# Mutating a nanobody against a bacterial carrier domain-containing protein

Target, a bacterial carrier domain-containing protein: MKEKIVAIIREMAAEYGWSVVSDFSDDTVLLESGLDSLGFAILVARLEEELQYDPFSMMDEPVYPRTLGEFVAVYERYAS

Starting nanobody, numbered sequentially along the chain: QVQLVESGGGLVQAGDSLRLSCAASGRTRSYIGDGWFRQALGKEREFVAVILAIFGPPYYTDSVKGRFTISRDNAKNTVYLQMNSLKPEDTAVYYCARYDARNKSYGFDEESFDYWGQGTQVTVSS

A model of the two together, with the target as the first chain:
Amino acid sequence: MKEKIVAIIREMAAEYGWSVVSDFSDDTVLLESGLDSLGFAILVARLEEELQYDPFSMMDEPVYPRTLGEFVAVYERYAS
Amino acid sequence: QVQLVESGGGLVQAGDSLRLSCAASGRTRSYIGDGWFRQALGKEREFVAVILAIFGPPYYTDSVKGRFTISRDNAKNTVYLQMNSLKPEDTAVYYCARYDARNKSYGFDEESFDYWGQGTQVTVSS
């Protein structure tokens, strides 16, 4: 899961000409890594296309992950 | 395929308020957000506001900050633009647009929005 998410982030960075951190860890704060709110929205949309589910639409109570580790955990929680 | 239908336009006086609605039918897999553009006579279509599908503040063009509020009702698949303290320079055709993941550029340029409504006229008299 993490490797897939990071691969998509790097693909987006190359596509849009972003500077992103060279290494991603579970402690990486996503909004300090080169992503902004629009980048987050695009990432979630591309992951839905790839994975065929959107965990944020499946939540009873929205969770807004801060770090890469938290973001990965959201996707792993709703994986079938 | 998604269809967007605007409503709520009309003729009002300066200082009045007006609420635009954008009803979406159908779905896209790559939904990112919904926004509003406007086009005054003889001008290019300009960005007004956008609300994203995930958490984050709405974005507004500077000339409408503090006067316009974009909001979303997910149960009705509808986006609203509350326009307060209207000015004659707000006179335009207002278009609803959907930001989809297959856009060609990053940001809120016209090219980033794949689906468009037909527009609703807002006229603000002095």

All structures, and all judgments of whether a mutation raises, lowers or preserves binding, are computed rather than measured.

1. The first candidate combines F55I in CDR2 with F108Y in CDR3. In the starting design, its parent, Phe55 rests on target Tyr64 and Phe108 on target Leu38. The pair is predicted to preserve affinity. Both new side chains keep the same partners, suggesting some latitude in these hydrophobic contacts. The parent is retained.

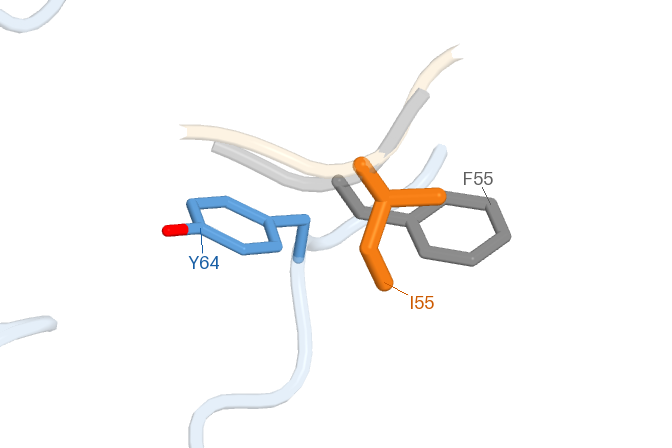
F55I beside target Tyr64, with the old side chain gray, the new one orange and target residues blue. Each close-up shows one of several predicted models, with close polar atoms joined by dashes; a bond that most other predictions lack is treated as absent in the text.

2. Y106K replaces a CDR3 tyrosine that lies against target Tyr16, Trp18, Leu38, Gly39 and Ile42 and hydrogen-bonds to Asp36 and the Gly39 backbone. In silico, affinity declines relative to the parent. The complex cannot be modelled reliably, but a flexible, charged lysine is plausibly a poor substitute for a ring in this largely hydrophobic site. The mutation is dropped.

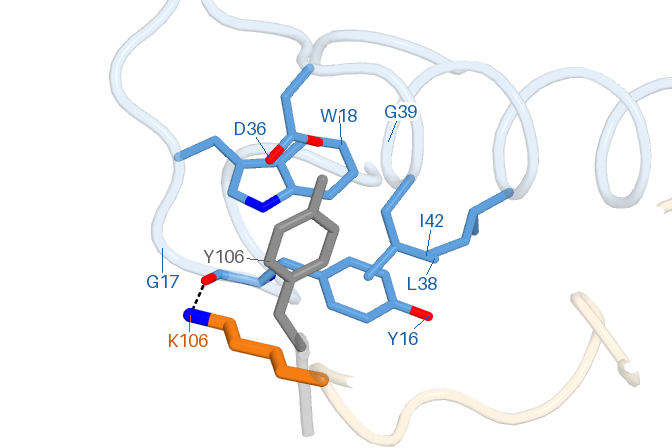
Y106K with target Tyr16, Trp18, Asp36, Leu38, Gly39 and Ile42.

3. S30D changes a CDR1 serine that grazes target Ala45 and Glu49, while Y106L removes the same tyrosine ring and hydroxyl. The predicted effect is weaker binding, and neither is kept. Again the binder's placement is uncertain. Leucine cannot supply the tyrosine's hydrogen bonds, and aspartate might be repelled by Glu49, so either could be responsible.

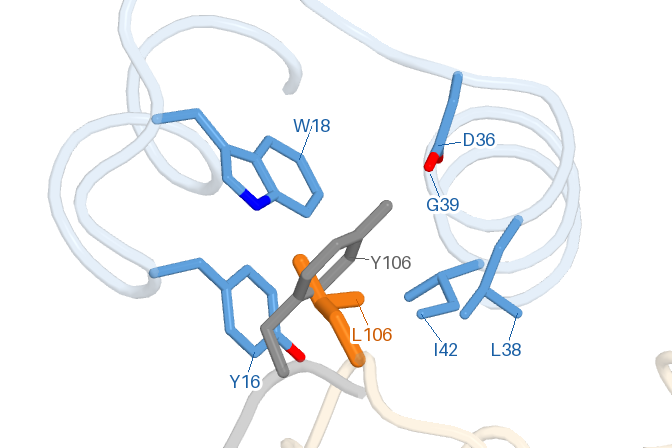
Y106L with target Tyr16, Trp18, Asp36, Leu38, Gly39 and Ile42.

4. S30G removes that serine's side chain, and Y59F trims a CDR2 tyrosine lying at the edge of target Ser37 and Leu38. Predicted binding improves over the parent. The Gly30 backbone hydrogen-bonds to target Glu48 and binder Ile32 gains contact with target Ala45, while Phe59 only brushes Ser37. Glycine may let CDR1 settle closer to the helix, although the two mutations are not separated. This candidate becomes the parent.

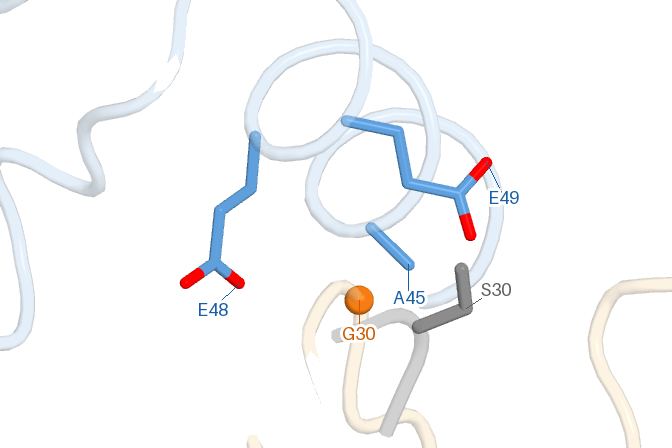
S30G with target Ala45, Glu48 and Glu49.

5. I32V shortens a CDR1 residue touching target Ala41, Ile42 and Ala45, and A53R enlarges a CDR2 residue that scarcely reaches target Tyr64. The pair is predicted to enhance affinity. Val32 keeps Ala41 and Ile42, while Arg53 lies along Val44 and Ala45 and forms salt bridges with target Glu48 and Asp54. Binder Ala101 also engages target Ala45 and Arg46, though Gly30 loses its hydrogen bond. Charge complementarity is an attractive explanation, but the credit belongs to the pair, and both are carried forward.

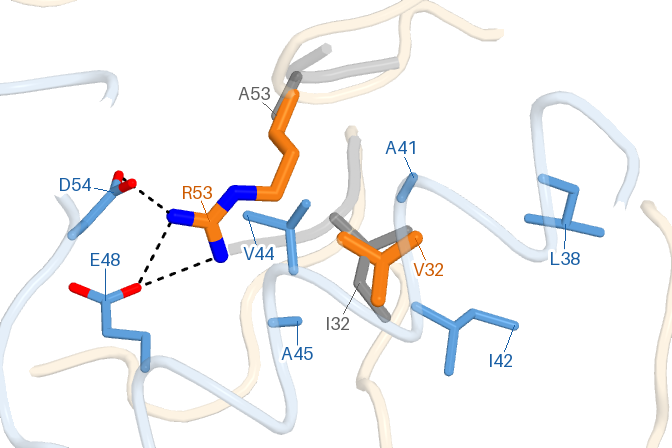
I32V and A53R with target Ala41, Ile42, Val44, Ala45, Glu48 and Asp54.

6. I54L alters a CDR2 isoleucine that contacts target Phe40, Val44, Phe56 and Tyr64 and makes a backbone hydrogen bond to Tyr64. In silico, affinity falls below the parent's. Leucine keeps only Val44 and Phe56, and neighboring binder residues Leu52 and Arg53 lose packing as well. Since the two side chains are isomers, shape probably matters here beyond hydrophobicity. Ile54 stays.

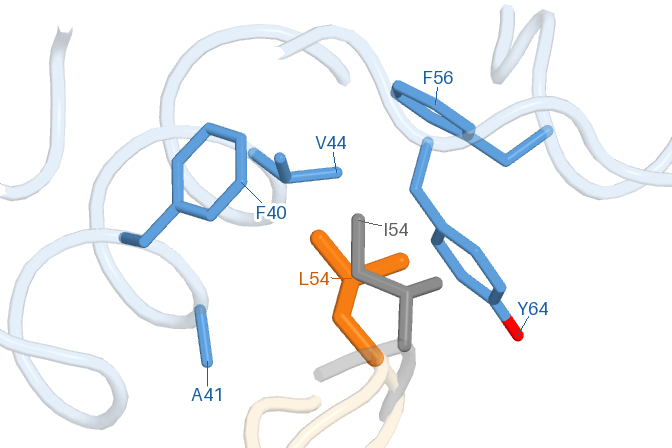
I54L with target Phe40, Val44, Phe56 and Tyr64.

7. R29K changes a CDR1 arginine at the fringe of target Glu49 and Gln52, and Y106W enlarges the ring hydrogen-bonded to target Asp36 and Gly39. The expected effect is much weaker binding. Lys29 gains a hydrogen bond to Gln52. Trp106 covers most of the same surface but makes neither of the tyrosine's hydrogen bonds, and binder Arg53, Tyr99 and Ala101 lose packing. The missing hydroxyl is a reasonable suspect, though R29K may contribute. Both are discarded.

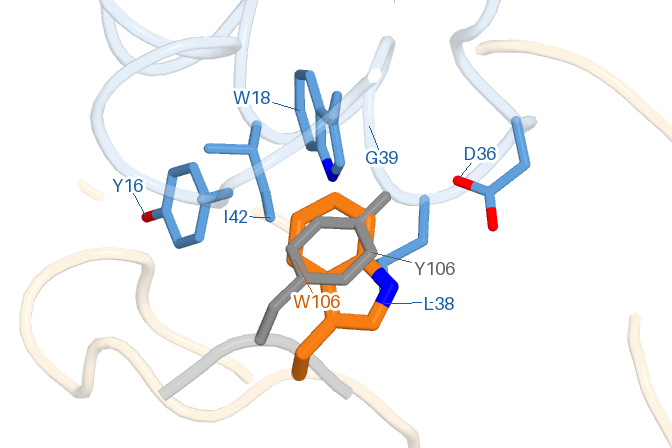
Y106W with target Tyr16, Trp18, Asp36, Leu38, Gly39 and Ile42.

8. Y106N puts a small polar side chain in place of the tyrosine that spans target Tyr16, Trp18, Asp36, Leu38, Gly39 and Ile42. Modelled binding deteriorates versus the parent, which is retained. Asn106 makes only glancing contact with Tyr16 and Trp18, and binder Ala101 loses its hold on target Ala45 and Arg46. Hydrogen-bonding capacity seems of little use without the ring's reach and surface.

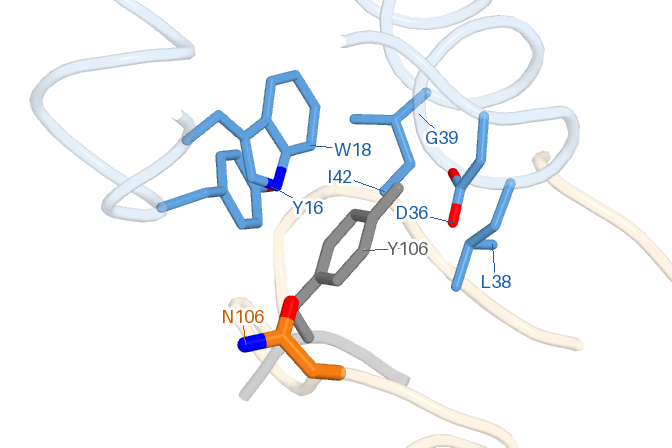
Y106N with target Tyr16, Trp18, Asp36, Leu38, Gly39 and Ile42.

9. I54P returns to the isoleucine set among target Phe40, Val44, Phe56 and Tyr64. It is predicted to enhance affinity. Proline gives up Tyr64, including the hydrogen bond, but keeps the other partners, among them the Phe40 that leucine lost. Binder Phe55 gains target Phe56, and binder Arg29 gains Glu48 and a hydrogen bond to the Gln52 backbone, while Arg53 loses some packing. The compact ring may hold CDR2 in a shape that suits this patch. Pro54 joins the parent.

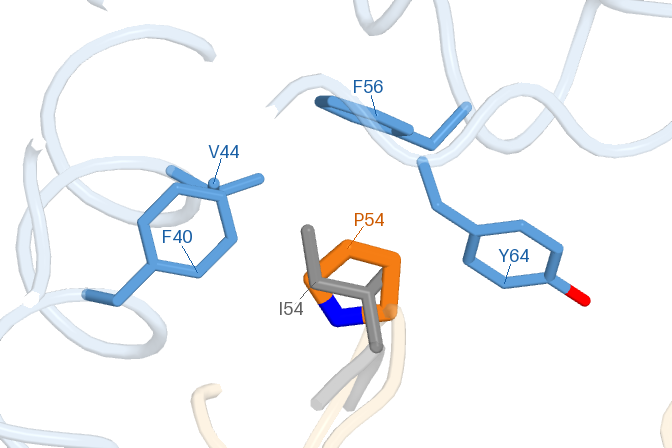
I54P with target Phe40, Val44, Phe56 and Tyr64.

10. V32P and R53P replace the valine on target Ala41 and Ile42 and the arginine paired with target Asp54. In silico, affinity drops sharply, and the candidate is set aside. The nanobody shifts on the target, leaving Pro32 with no stable contact and Pro53 just within reach of Tyr64. Lost packing, a lost salt bridge and new backbone constraints could all contribute.

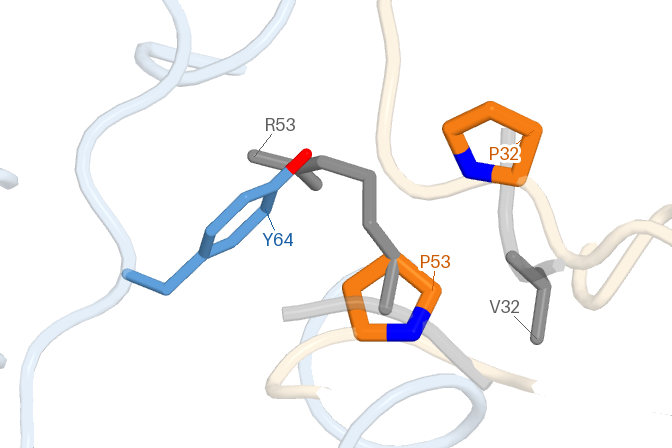
R53P and V32P near target Tyr64, with the parent superimposed on the new pose.

11. V32T and R53K change the same valine and arginine, keeping the shape that fits target Ala41 and Ile42 and the charge that meets Asp54. The predicted effect is a large loss of binding. Lys53 retains the salt bridge and adds contacts with target Ala41, Phe56 and Ser57, whereas Thr32 only skims Ala41 and Ala45. A hydroxyl may be unwelcome at this nonpolar spot, but lysine cannot be cleared. Neither is adopted.

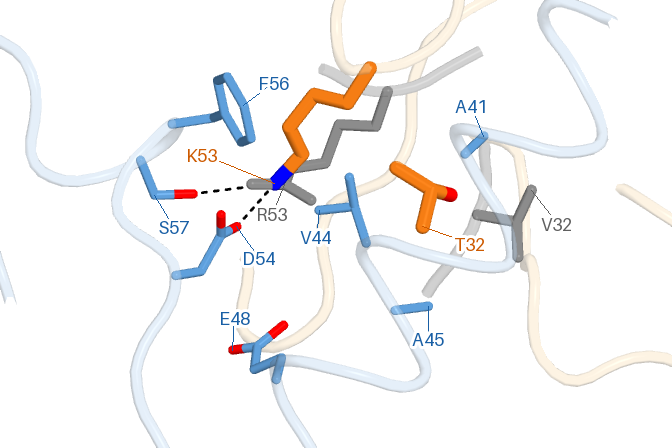
R53K and V32T with target Ala41, Ala45, Glu48, Asp54, Phe56 and Ser57.

12. Y31T shrinks a CDR1 tyrosine that makes only marginal contact with target Ala45. Predicted binding improves over the parent. Thr31 is also peripheral, near Ala45 and Glu48, so its own contacts do not explain the gain. In CDR3, Lys104 forms a salt bridge with target Glu15 but also approaches the like-charged Arg46, against which binder Ala101 now packs instead of hydrogen-bonding. The benefit may be indirect, and Thr31 is carried forward.

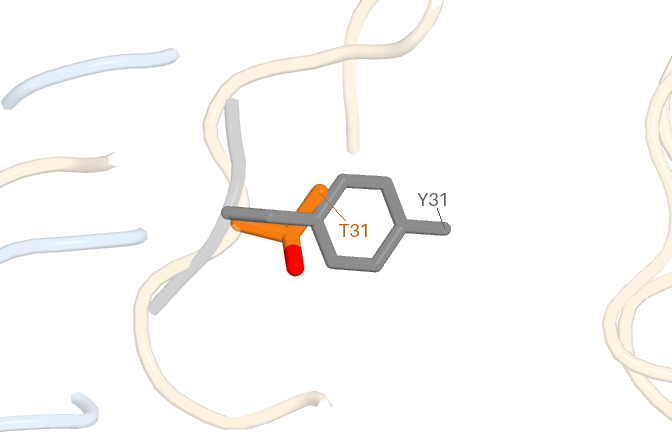
Y31T, with no target residue close enough to be drawn.

13. V32A trims the valine on target Ala41 and Ile42, while A101V enlarges the CDR3 alanine on target Ala45 and Arg46. Together they are predicted to reduce affinity, so the parent stands. Both residues keep their partners, and the contacts offer no clear cause. Alanine may simply fill the space at position 32 less completely.

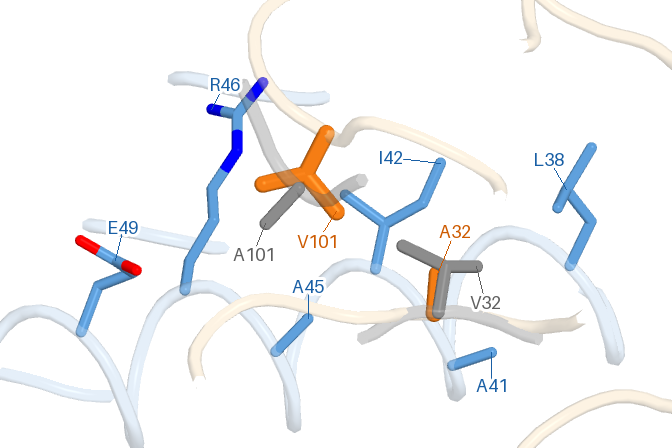
A101V and V32A with target Ala41, Ile42, Ala45 and Arg46.

14. R29I removes an arginine that lies along target Glu48, Glu49 and Gln52 and hydrogen-bonds to the Gln52 backbone. P54V replaces the proline on target Phe40, Val44 and Phe56. In silico, affinity declines steeply. Ile29 loses Gln52, Val54 trades Phe40 and Phe56 for Ala41 and Tyr64, and binder Phe55 loses target Phe56 and Pro65. With both loops disturbed, the cost cannot be assigned to either mutation, and both are dropped.

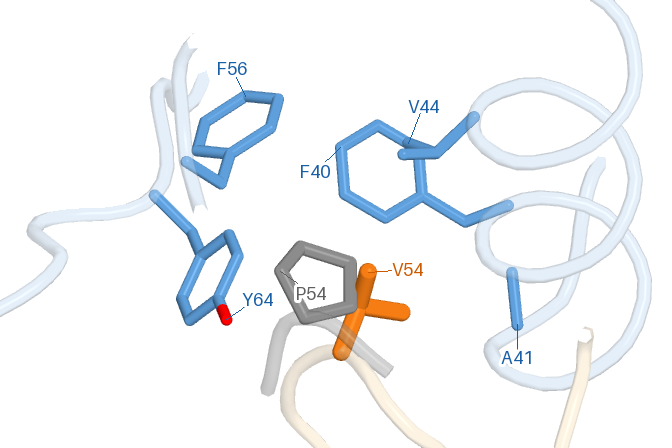
P54V with target Phe40, Ala41, Val44, Phe56 and Tyr64.

15. P54L alone changes the proline seated on target Phe40, Val44 and Phe56. The expected effect is that binding gets much weaker. Leucine again misses Phe40, and new CDR3 contacts with target Tyr16, Arg46 and Glu49 do not compensate. Both leucine and valine lose Phe40, whereas isoleucine and proline reach it, which suggests that this contact marks a well-seated CDR2. Pro54 remains.

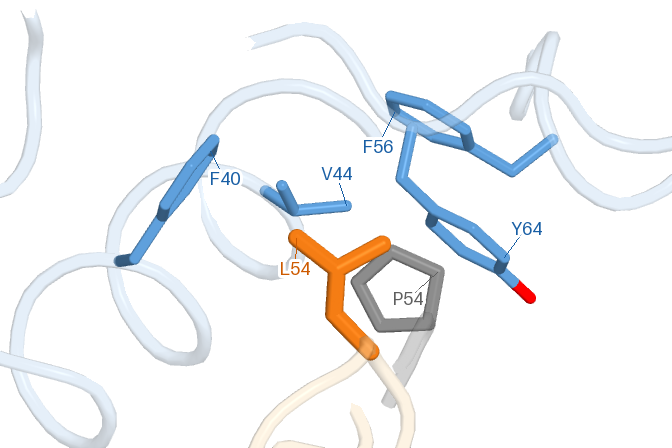
P54L with target Phe40, Val44, Phe56 and Tyr64.

16. T31K introduces a long, charged side chain where threonine lightly touches target Ala45 and Glu48. Computed binding holds steady versus the parent, which is kept. Lys31 only grazes Ala45 and forms no salt bridge. Its tolerance fits the idea that the earlier gain came from removing tyrosine more than from anything specific to threonine.

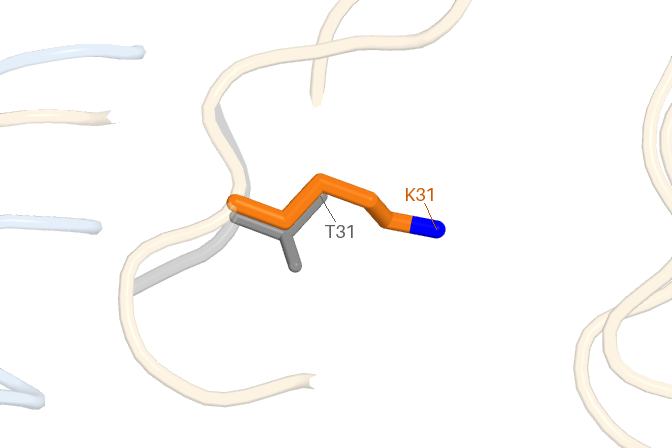
T31K, with no target residue near enough to be shown.

17. A101V now appears alone, enlarging the alanine on target Ala45 and Arg46. It is predicted to preserve affinity and is not adopted. Valine adds contact with target Glu49, while binder Tyr106 loses packing on Gly39. This neutral result points to V32A as the probable liability in candidate 13.

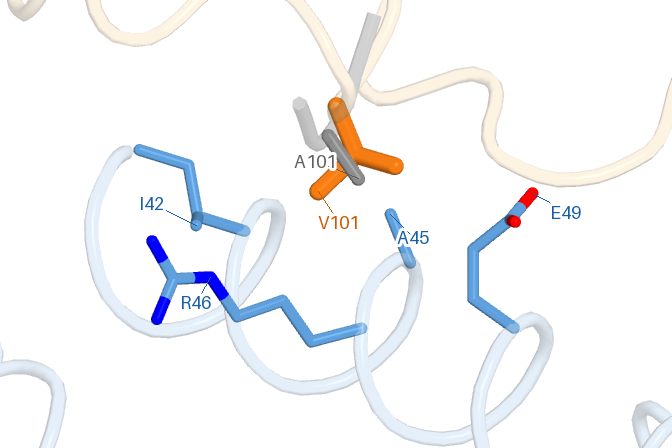
A101V with target Ile42, Ala45, Arg46 and Glu49.

18. G30V adds a side chain to the glycine whose backbone, in the current parent, again bonds to target Glu48. V32M lengthens the valine on target Ala41 and Ile42. In silico, affinity falls far below the parent's. The nanobody repositions, with Val30 meeting target Phe56, Met32 finding no lasting partner and binder Arg29 losing Gln52. CDR1 may have too little room for the added bulk at one or both positions. Neither is kept.

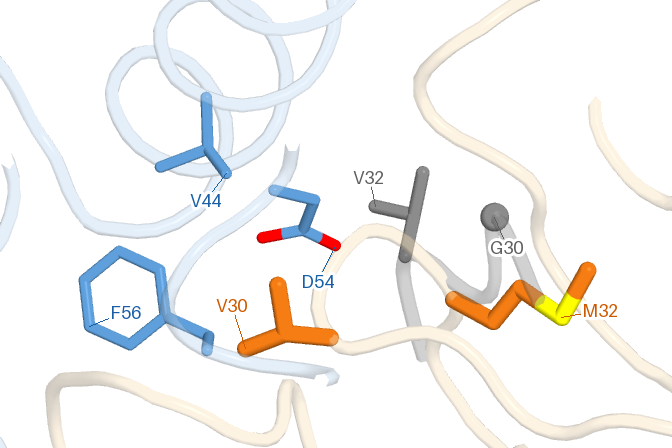
G30V and V32M with target Val44, Asp54 and Phe56, the parent superimposed on the new pose.

19. Y106W replaces the tyrosine bonded to target Asp36 and Gly39, and F108Y adds a hydroxyl to the ring on target Leu38. The predicted effect is weaker binding, and the parent is retained. Tyr108 keeps Leu38, while Trp106 again preserves the packing without the hydrogen bonds. Because F108Y was tolerated in candidate 1, albeit with another mutation, tryptophan is the more probable cause.

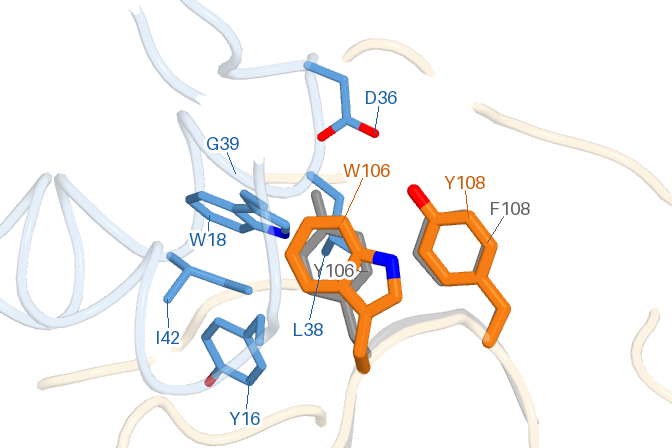
Y106W and F108Y with target Tyr16, Trp18, Asp36, Leu38, Gly39 and Ile42.

The best design overall is candidate 12, which carries S30G, Y31T, I32V, A53R, I54P and Y59F. Its interface is modelled with confidence, and it is predicted to bind far better than the starting nanobody.

Final sequence: QVQLVESGGGLVQAGDSLRLSCAASGRTRGTVGDGWFRQALGKEREFVAVILRPFGPPFYTDSVKGRFTISRDNAKNTVYLQMNSLKPEDTAVYYCARYDARNKSYGFDEESFDYWGQGTQVTVSS

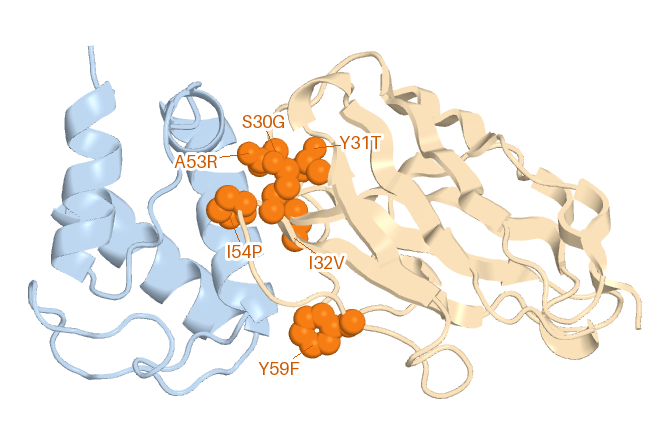
The final complex, with the target pale blue, the binder pale orange and side chains that differ from the start as orange spheres.

The predictions favor a binder that covers the target's hydrophobic helical face with closely fitting side chains. In CDR3, position 106 calls for tyrosine, whose ring fits among target Tyr16, Trp18, Leu38 and Ile42 while the residue hydrogen-bonds to Asp36 and Gly39. Binder Leu52, Tyr99 and Phe108 gather around target Leu38. In CDR2, proline is preferred at 54, against target Phe40, Val44 and Phe56, with a hydrophobic neighbor at 55 reaching Tyr64. In CDR1, the favored residues are glycine at 30, something other than tyrosine at 31 (threonine or lysine serves), and a modest nonpolar side chain such as valine at 32, over target Ala41 and Ile42.

Around this core, the best model meets the target's acidic residues with positive charge: binder Arg53 with Glu48 and Asp54, Arg27 with Glu49, and Lys104 with Glu15. Binder Arg29 adds a hydrogen bond to the target's Gln52 backbone. None of these residues was varied in isolation, so their individual worth is uncertain.

The predictions argue against replacing Tyr106 and against leucine at 54. Less firmly, because the mutations came in pairs, they disfavor exchanging Val32 for a smaller, longer, polar or proline residue, adding bulk at 30, and giving up Arg29, Arg53 or Pro54. Position 101 accepts alanine or valine, with no expected gain from the extra contact.